Biochemist: Our target is the LexA repressor from Acidobacteriota, and the binder is a nanobody.

The target sequence: MRLNERQQSIYNKLKEILEKGAPIPTVAELGQMFGITQQAMSKNLKALEKAELIVRDPNKRRSIELVEPPPQAVRIPLLGRIAAGQPLEPVESQRYVEVPANQVPRGQVYALEVQGQSMIEDGILNGDIVIIRRQTMAFNGQTVVAVVNDEATLKRYYHEGDRIRLQPANATLSPIYASPEDAFEIRGVVYALYRRFEEANPSGHATEAEQEATD

The starting nanobody: EVQLVESGGGVVQPGGSLRLSCAASGFTVSINNMYWYRQAAGIERELIASIMFWGAIKYVDSVKGRFTISRDNSENTMYLQMNSLRAEDTGLYYCAKIEEDPDLREWLRSRRLYWGQGTLVTVSS

A model of the two together, with the target as the first chain:
């Protein structure tokens, strides 16, 4: 279905209004914005409905909504676990984390399960899933997956002239330093954190049966 | 496609000099850690020099002061200037980078390196 220039302009204006969170306009108000009658605007809106770009309830005022494509889920490979002092060895299994596509950066990404407490002050807890953007360099302050002398670590990255400081977000732990004498590689930068709170808890996170009974 | 092509090897007398080149395509040299390795007959490849993406340079003791690693970002090429060559420098010289394998599991498995074909350096009187 092709839109004429006016129909395209109306659609673009609706997008602007609705994306700003402004009140949904009536057909008459849209007509006024475009200098046409309510009847003429209604015909244009019918064309937009037929093109599956908007939906509305003709029995309700201010019911225009955009037809947004459903969010696609993408599967990010969950390659294993990052644990301090261990090699970064991906597992053979085909495990994945499904996330909405609009929450994934461009480029290659992978996921790791966090093991340990080194980043708790940045809110990264044991058992969390971190989404990592594949890259081999970082800027100061970024949280990285790094390998130092074959040992993996999750830390904040700082370049300090002749050395790299890998800073834990945990005041009880000391930084790791890497110099040109060390085998140091960045395996990615943390982009996002996923944590599920579905754990059963008699006082807070009740079992599914218990939660459904109280709702 | 990633390619590394070493050149500049040859036969040289002790005390002589050679300049090796590593022409790269399919990736950008200046934003990757880049490495020079060598392999003498019957021995595993050994790292001899590296240049990190932030510019830091490392040499093994046996070549320090004699070899100089550099890169030319406009030509996407890494170099190894070898001076005061010795018989024990004889071997196959490789440039390397971390493999950009589309398989993330293989890429994450330890230090997998992509190698060029190598260029032979022979130091003999």
């Amino acid at each position: 279905m092709r839109l004429n220039e006016r129909q395209q302009s109306i659609y673009n204006k609706l997008k602007e209004i609705l994306e700003k969170g402004a009140p949904i306009p009536t057909v008459a108000e849209l007509g006024q914005m475009f200098g046409i009658t309510q009847q003429a605007m209604s015909k244009n809106l019918k064309a937009l409905e037929k093109a599956e770009l908007i939906v509305r309830d003709p029995n309700k005022r201010r019911s225009i909504e955009l037809v947004e494509p459903p969010p696609q889920a993408v599967r990010i490979p969950l390659l294993g676990r990052i644990a301090a002092g261990q090699p970064l060895e991906p597992v053979e299994s085909q495990r994945y984390v499904e996330v909405p596509a609009n929450q994934v950066p461009r480029g290659q990404v992978y996921a790791l399960e966090v093991q340990g407490q080194s980043m708790i002050e940045d809110g990264i807890l044991n058992g969390d899933i971190v989404i990592i953007r594949r890259q081999t360099m970082a800027f100061n302050g970024q949280t990285v997956v790094a390998v130092v002398n074959d040992e993996a670590t999750l830390k904040r990255y700082y370049h300090e002239g002749d050395r790299i400081r890998l800073q834990p977000a945990n005041a009880t732990l000391s930084p790791i330093y890497a110099s040109p004498e060390d085998a140091f590689e960045i395996r990615g930068v943390v982009y996002a954190l996923y944590r599920r709170f579905e754990e059963a808890n008699p006082s807070g996170h009740a079992t599914e049966a218990e939660q459904e009974a109280t709702d | 496609e990633v390619q590394l092509v070493e050149s500049g090897g040859g036969v040289v007398q002790p005390g002589g000099s050679l300049r090796l080149s590593c022409a790269a395509s399919g990736f950008t040299v200046s934003i990757n850690n880049m490495y020079w390795y060598r392999q003498a007959a019957g021995i595993e490849r050994e790292l001899i020099a590296s240049i990190m993406f932030w510019g830091a340079i490392k040499y093994v003791d046996s070549v320090k002061g004699r070899f100089t690693i550099s890169r030319d970002n406009s030509e996407n090429t890494m170099y190894l200037q070898m001076n005061s060559l010795r018989a024990e420098d004889t071997g196959l010289y490789y440039c390397a980078k971390i493999e950009e394998d589309p398989d993330l599991r293989e890429w994450l498995r330890s230090r997998r390196l992509y190698w060029g074909q190598g260029t032979l350096v022979t130091v003999s009187s």

Where is the site?

Structural biologist: It spans several strands and their adjoining loops. Numbering runs sequentially along each chain, not by an antibody scheme. The nanobody's CDR2 lies against target Met137, Ile164, Pro180 and Phe184, while CDR3 reaches across target Leu79, Tyr110, Arg134 and Arg187. All structures and outcomes here are computed, with no experiment behind them.

Biochemist: What comes of giving the nanobody tyrosine in place of Lys58, phenylalanine in place of Arg109 and threonine in place of Arg111?

Structural biologist: That variant comes out ahead in the prediction and becomes the best design so far. In CDR3, Arg109 only grazes the target, whereas Phe109 rests against its Leu79, Leu88, Glu89 and Pro90, a largely nonpolar patch that plausibly suits a ring. Thr111 trades a salt bridge to target Asp150 and packing against Glu185 for a hydrogen bond to Arg187. In CDR2, Tyr58 keeps the lysine's packing against target Pro180 and Glu181. No single mutation can take the credit.

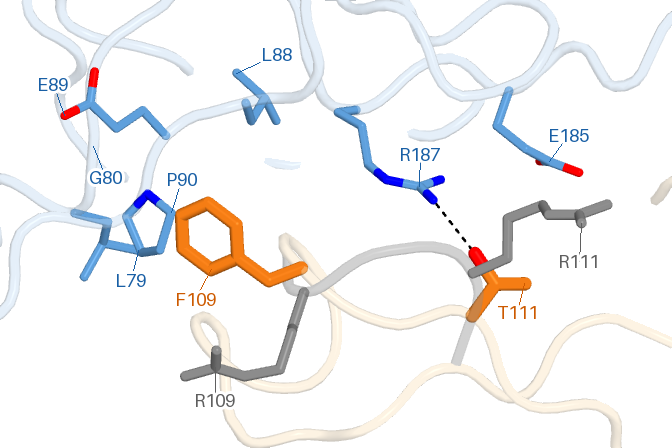
Phenylalanine in place of Arg109 and threonine in place of Arg111, with old side chains gray, new ones orange, and target residues including Leu79, Pro90 and Arg187 blue. Only one of the repeated predictions is pictured each time, with dashes for its possible hydrogen bonds; the description keeps to bonds found in a majority of the models.

Biochemist: With those kept, what about phenylalanine in place of Val29?

Structural biologist: Predicted binding is weaker, so valine stays. Neither side chain at this CDR1 position makes lasting contact with the target, so the contacts don't explain the loss.

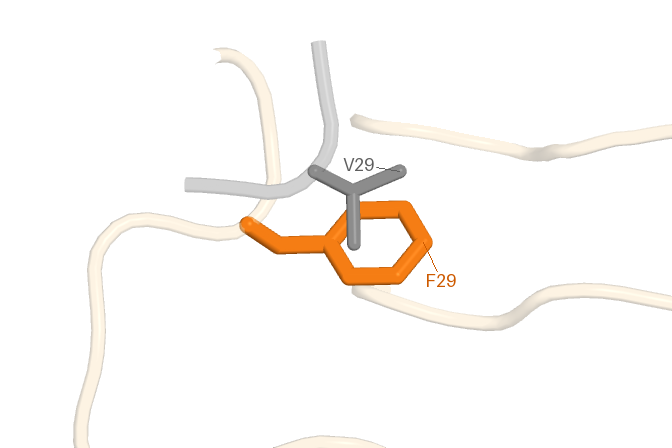
Phenylalanine in place of Val29, with no target residue close enough to draw.

Biochemist: And glutamine in place of Trp107?

Structural biologist: The calculation disfavors it. This CDR3 tryptophan lies against target Tyr110, Arg134 and Arg187, and with glutamine the nanobody cannot be placed reliably. I infer that the broad indole gives those aromatic and arginine side chains a surface that a small amide cannot.

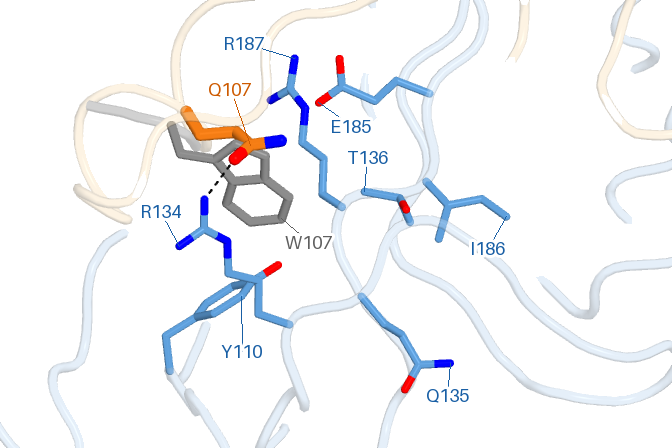
Glutamine in place of Trp107, near target Tyr110, Arg134 and Arg187.

Biochemist: How does glutamate in place of Pro102 fare?

Structural biologist: It comes out about level in the prediction and is not kept. Both residues hydrogen-bond to target Gln108 through the CDR3 backbone, which may be why the side chain matters little. New contacts elsewhere, including a salt bridge from binder Glu100 to target Arg134, bring no net advantage.

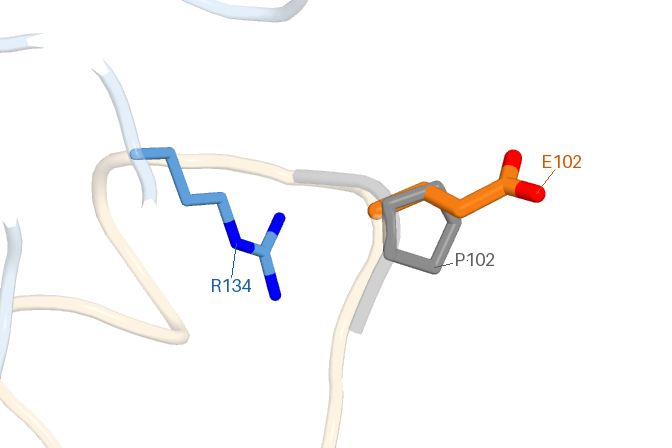
Glutamate in place of Pro102, beside target Arg134.

Biochemist: What about glycine in place of Ala56, with glutamate in place of Arg105?

Structural biologist: Predicted binding is essentially unchanged, and neither is adopted. Gly56 loses most of alanine's contact with target Pro180, and Glu105 lacks arginine's hydrogen bond to the backbone of target Val91. Those contacts may be minor, or offset by a backbone hydrogen bond gained between binder Ser110 and target Arg187.

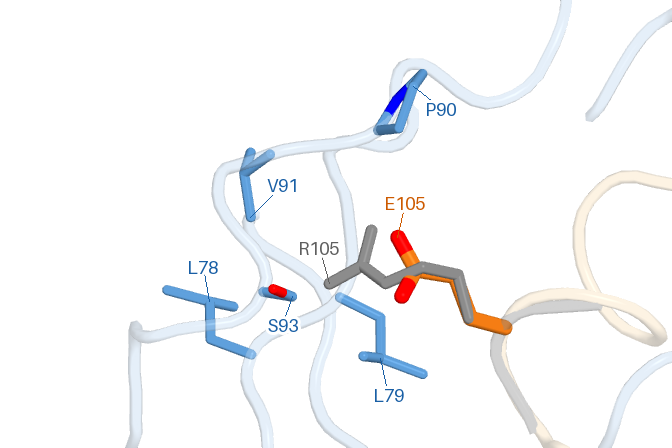
Glutamate in place of Arg105, near target Leu79, Pro90 and Val91.

Biochemist: And leucine in place of Phe53, with aspartate in place of Thr111?

Structural biologist: The pair underperforms in silico. Phe53 in CDR2 presses against target Met137 and Ile186, while leucine merely brushes Thr136 and Met137. Asp111 loses threonine's hydrogen bond to target Arg187 and, despite its complementary charge, finds no steady partner. Either loss could be responsible.

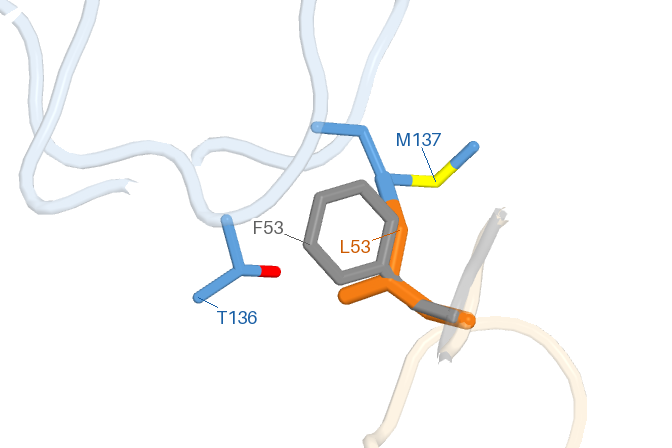
Leucine in place of Phe53, near target Thr136 and Met137, with the old binder laid onto the new pose.

Biochemist: What happens with glycine in place of Asn33 and phenylalanine in place of Tyr58?

Structural biologist: That variant comes out behind in the prediction. Asn33 in CDR1 lightly touches target Phe184 and Glu185, and glycine loses even that. Phe58 only skims target Pro180, where tyrosine sits against both Pro180 and Glu181. The hydroxyl may help seat the ring, though glycine could also loosen CDR1.

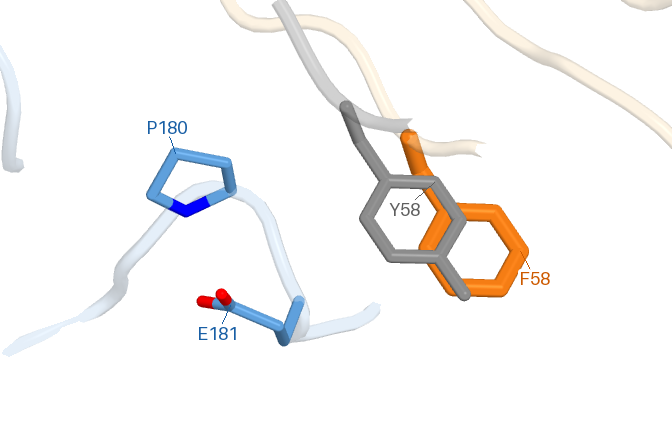
Phenylalanine in place of Tyr58, beside target Pro180 and Glu181.

Biochemist: And asparagine in place of Tyr58, with tryptophan in place of Glu100?

Structural biologist: Predicted binding is far weaker, and no dependable arrangement of the complex emerges. Asparagine may be too small to cover target Pro180 and Glu181 as tyrosine does. Glu100 in CDR3 just reaches target Arg134 and Thr136, where a bulky indole might crowd the interface. The two effects cannot be separated.

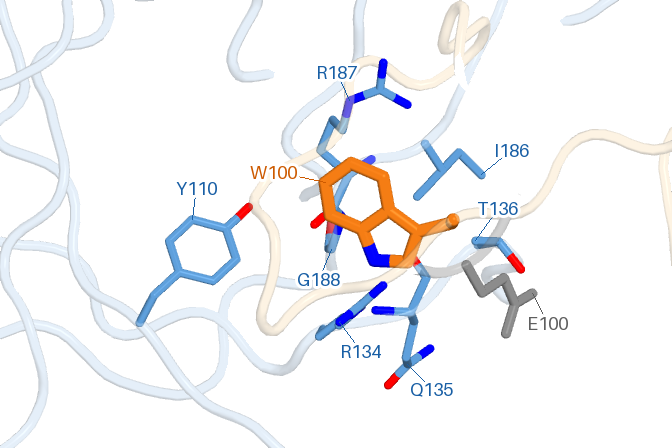
Tryptophan in place of Glu100, near target Arg134 and Thr136, with the variant laid onto the earlier design's pose.

Biochemist: What of threonine in place of Glu100, isoleucine in place of Leu104 and tyrosine in place of Phe109?

Structural biologist: The calculation has no real preference, so the best design so far stands. Thr100 stays marginal, and Ile104 adds target Val109 to leucine's contacts with Gln108, Tyr110 and Arg134. Tyr109 retains most of the ring's packing and hydrogen-bonds to the backbone of target Leu79. Elsewhere, binder Ser110 takes over from Thr111 in bonding to target Arg187. These modest shifts may simply balance.

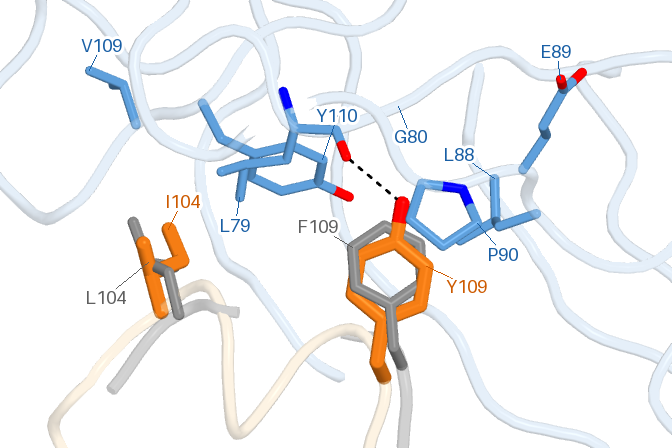
Tyrosine in place of Phe109 and isoleucine in place of Leu104, near target Leu79, Leu88, Val109 and Tyr110.

Biochemist: How about methionine in place of Ile31?

Structural biologist: It performs about equally in silico, and isoleucine stays. Both lean on target Met137 from CDR1, suggesting that either nonpolar side chain serves.

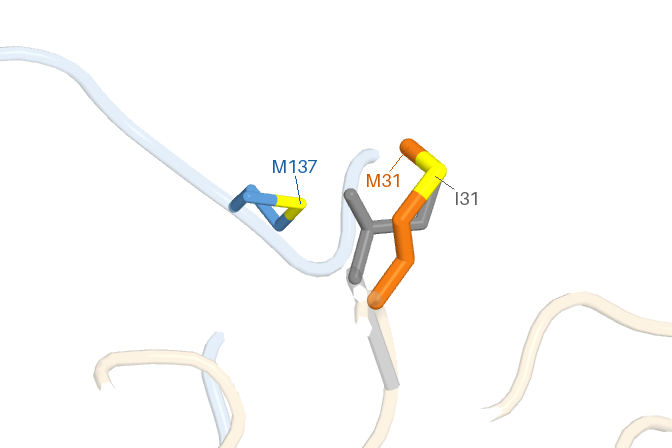
Methionine in place of Ile31, beside target Met137.

Biochemist: And tryptophan in place of Pro102?

Structural biologist: The prediction is roughly a tie, so proline remains. This position's backbone hydrogen bond moves from target Gln108 to Arg134, and binder Glu100 replaces Asp101 in another backbone bond to that arginine. With proline, glutamate and tryptophan faring alike, the loop seems to work through its main chain here.

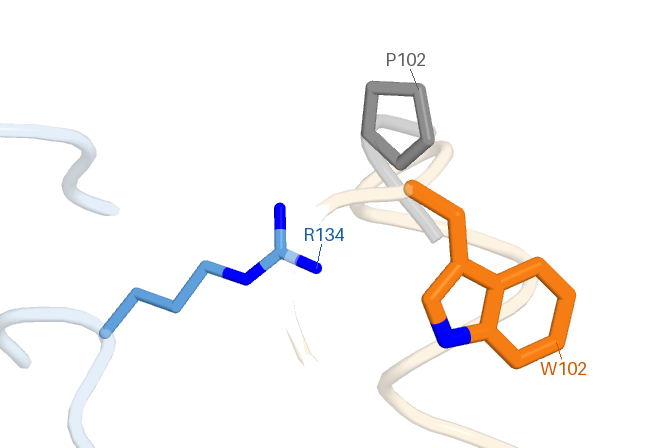
Tryptophan in place of Pro102, beside target Arg134.

Biochemist: What about leucine in place of Trp54, glycine in place of Asp101 and asparagine in place of Leu108?

Structural biologist: The calculation strongly disfavors them and yields no trustworthy pose. In the best design so far, Trp54 nestles against target His159, Ile164 and Phe184, Leu108 meets target Leu79, Leu88, Tyr110 and Arg187, and the backbone of Asp101 bonds to target Arg134. Shrinking one hydrophobic contact, making another polar and adding loop flexibility could each hurt.

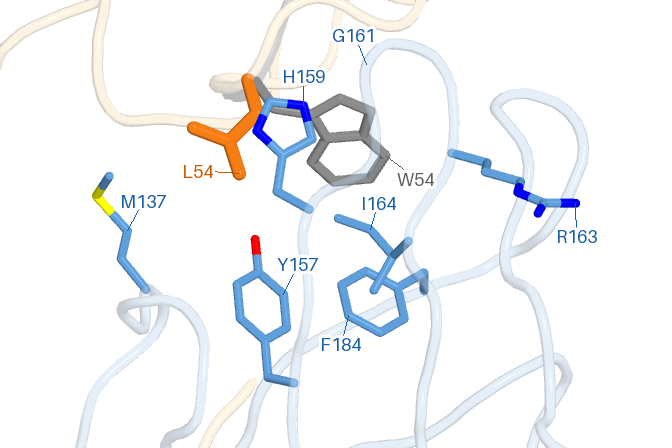
Leucine in place of Trp54, near target His159, Ile164 and Phe184, with the variant laid onto the earlier design's pose.

Biochemist: And leucine in place of Ile98?

Structural biologist: Predicted binding is far stronger, making this the best design so far. Both isomers touch target Glu185 from the base of CDR3. Elsewhere, binder Arg105 gains contact with target Leu79, and Ser110 replaces Thr111 in bonding to target Arg187. Leucine, branching farther from the backbone, may let the loop settle better. But those same shifts appear in a variant that only ties, so the contacts don't explain so large a gain.

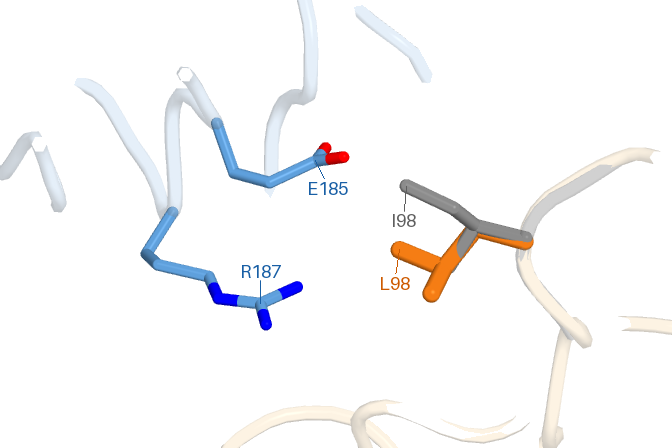
Leucine in place of Ile98, near target Glu185 and Arg187, with the old binder laid onto the new pose.

Biochemist: With Leu98 carried forward, what does tyrosine in place of Glu99 do?

Structural biologist: It falls far behind in the prediction. Neither residue steadily touches the target, though binder Phe53 loses contact with target Phe184. An indirect effect on loop shape is possible, but the contacts leave the size of the drop unexplained.

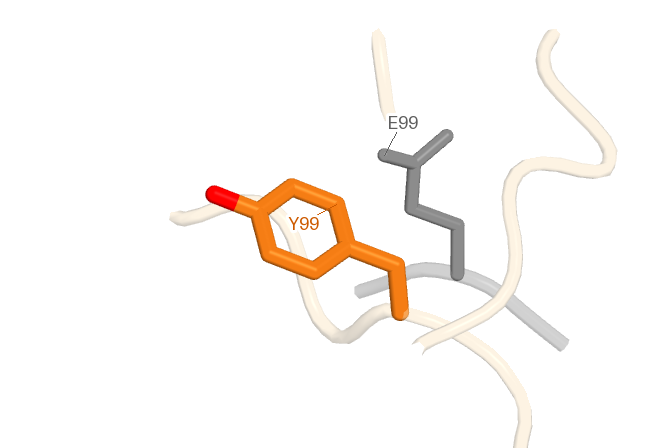
Tyrosine in place of Glu99, with no target residue near enough to show.

Biochemist: What about lysine in place of Tyr58, with serine in place of Asp101?

Structural biologist: That variant underperforms by a wide margin in silico. Lys58 still lies against target Pro180 and Glu181, and Ser101 keeps the backbone hydrogen bond to target Arg134. Binder Ser110 loses its bond to target Arg187, but the mutated positions themselves reveal little.

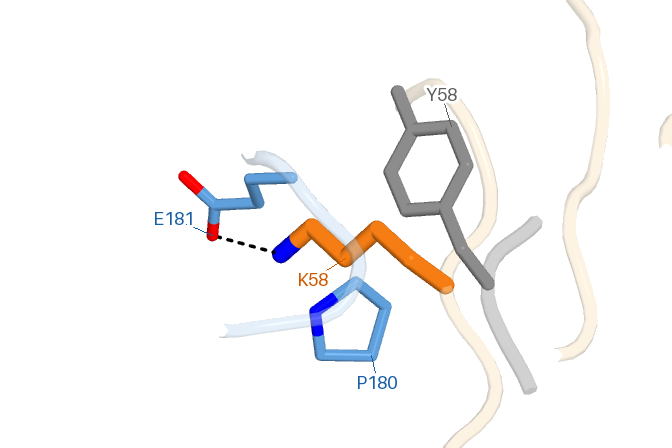
Lysine in place of Tyr58, beside target Pro180 and Glu181.

Biochemist: And serine in place of Asp101, with isoleucine in place of Leu104?

Structural biologist: This pair is favored by the calculation, and both are kept. Ser101 preserves the backbone bond to target Arg134. Ile104 holds leucine's contacts and adds target Leu79 and Val109, perhaps fitting that nonpolar surface better, although binder Trp107 loses contact with target Tyr110. Neither mutation is isolated, and Ile104 also appears in an earlier tie. Since serine is tolerated here, Lys58 is the likelier cause of the previous variant's drop.

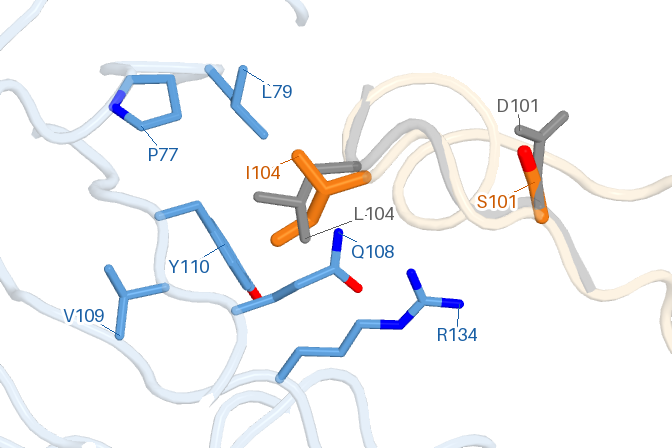
Isoleucine in place of Leu104 and serine in place of Asp101, near target Leu79, Val109, Tyr110 and Arg134.

Biochemist: Which design is best overall?

Structural biologist: That one, with predicted binding far stronger than at the start. It carries Tyr58, Leu98, Ser101, Ile104, Phe109 and Thr111.

Its sequence: EVQLVESGGGVVQPGGSLRLSCAASGFTVSINNMYWYRQAAGIERELIASIMFWGAIYYVDSVKGRFTISRDNSENTMYLQMNSLRAEDTGLYYCAKLEESPDIREWLFSTRLYWGQGTLVTVSS

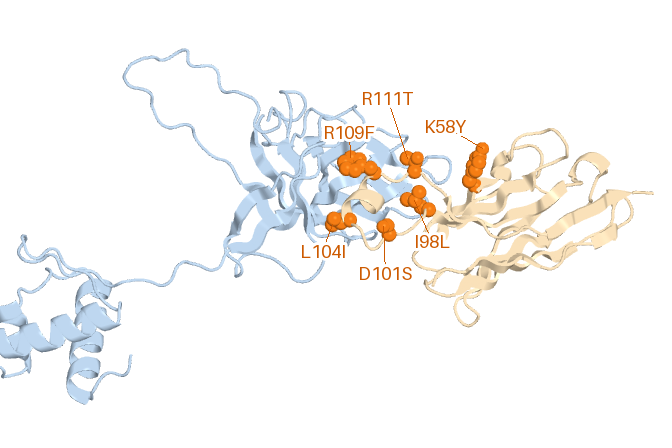
The whole final complex, with the target pale blue, the binder pale orange and side chains that differ from the start as orange spheres.

Biochemist: So what does this target want from a binder?

Structural biologist: The predictions favor an aromatic CDR2: Phe53 against target Met137 and Ile186, Trp54 against target His159, Ile164 and Phe184, and Tyr58 over target Pro180 and Glu181. In CDR3, they favor Trp107 against target Arg134 and Arg187, with nonpolar Ile104, Leu108 and Phe109 around target Leu79. The backbones of binder residues 101, 102 and 110 hydrogen-bond to target Arg134, Gln108 and Arg187, respectively. Single mutations support Leu98 and Trp107 most directly, while the other interface preferences are inferred from combinations.

Binder positions 31 and 102 tolerate the alternatives tried. The calculations argue against shrinking the aromatic contacts, making Leu108 polar, or putting large rings at positions 29 and 99, even though those two have no steady contact with the target.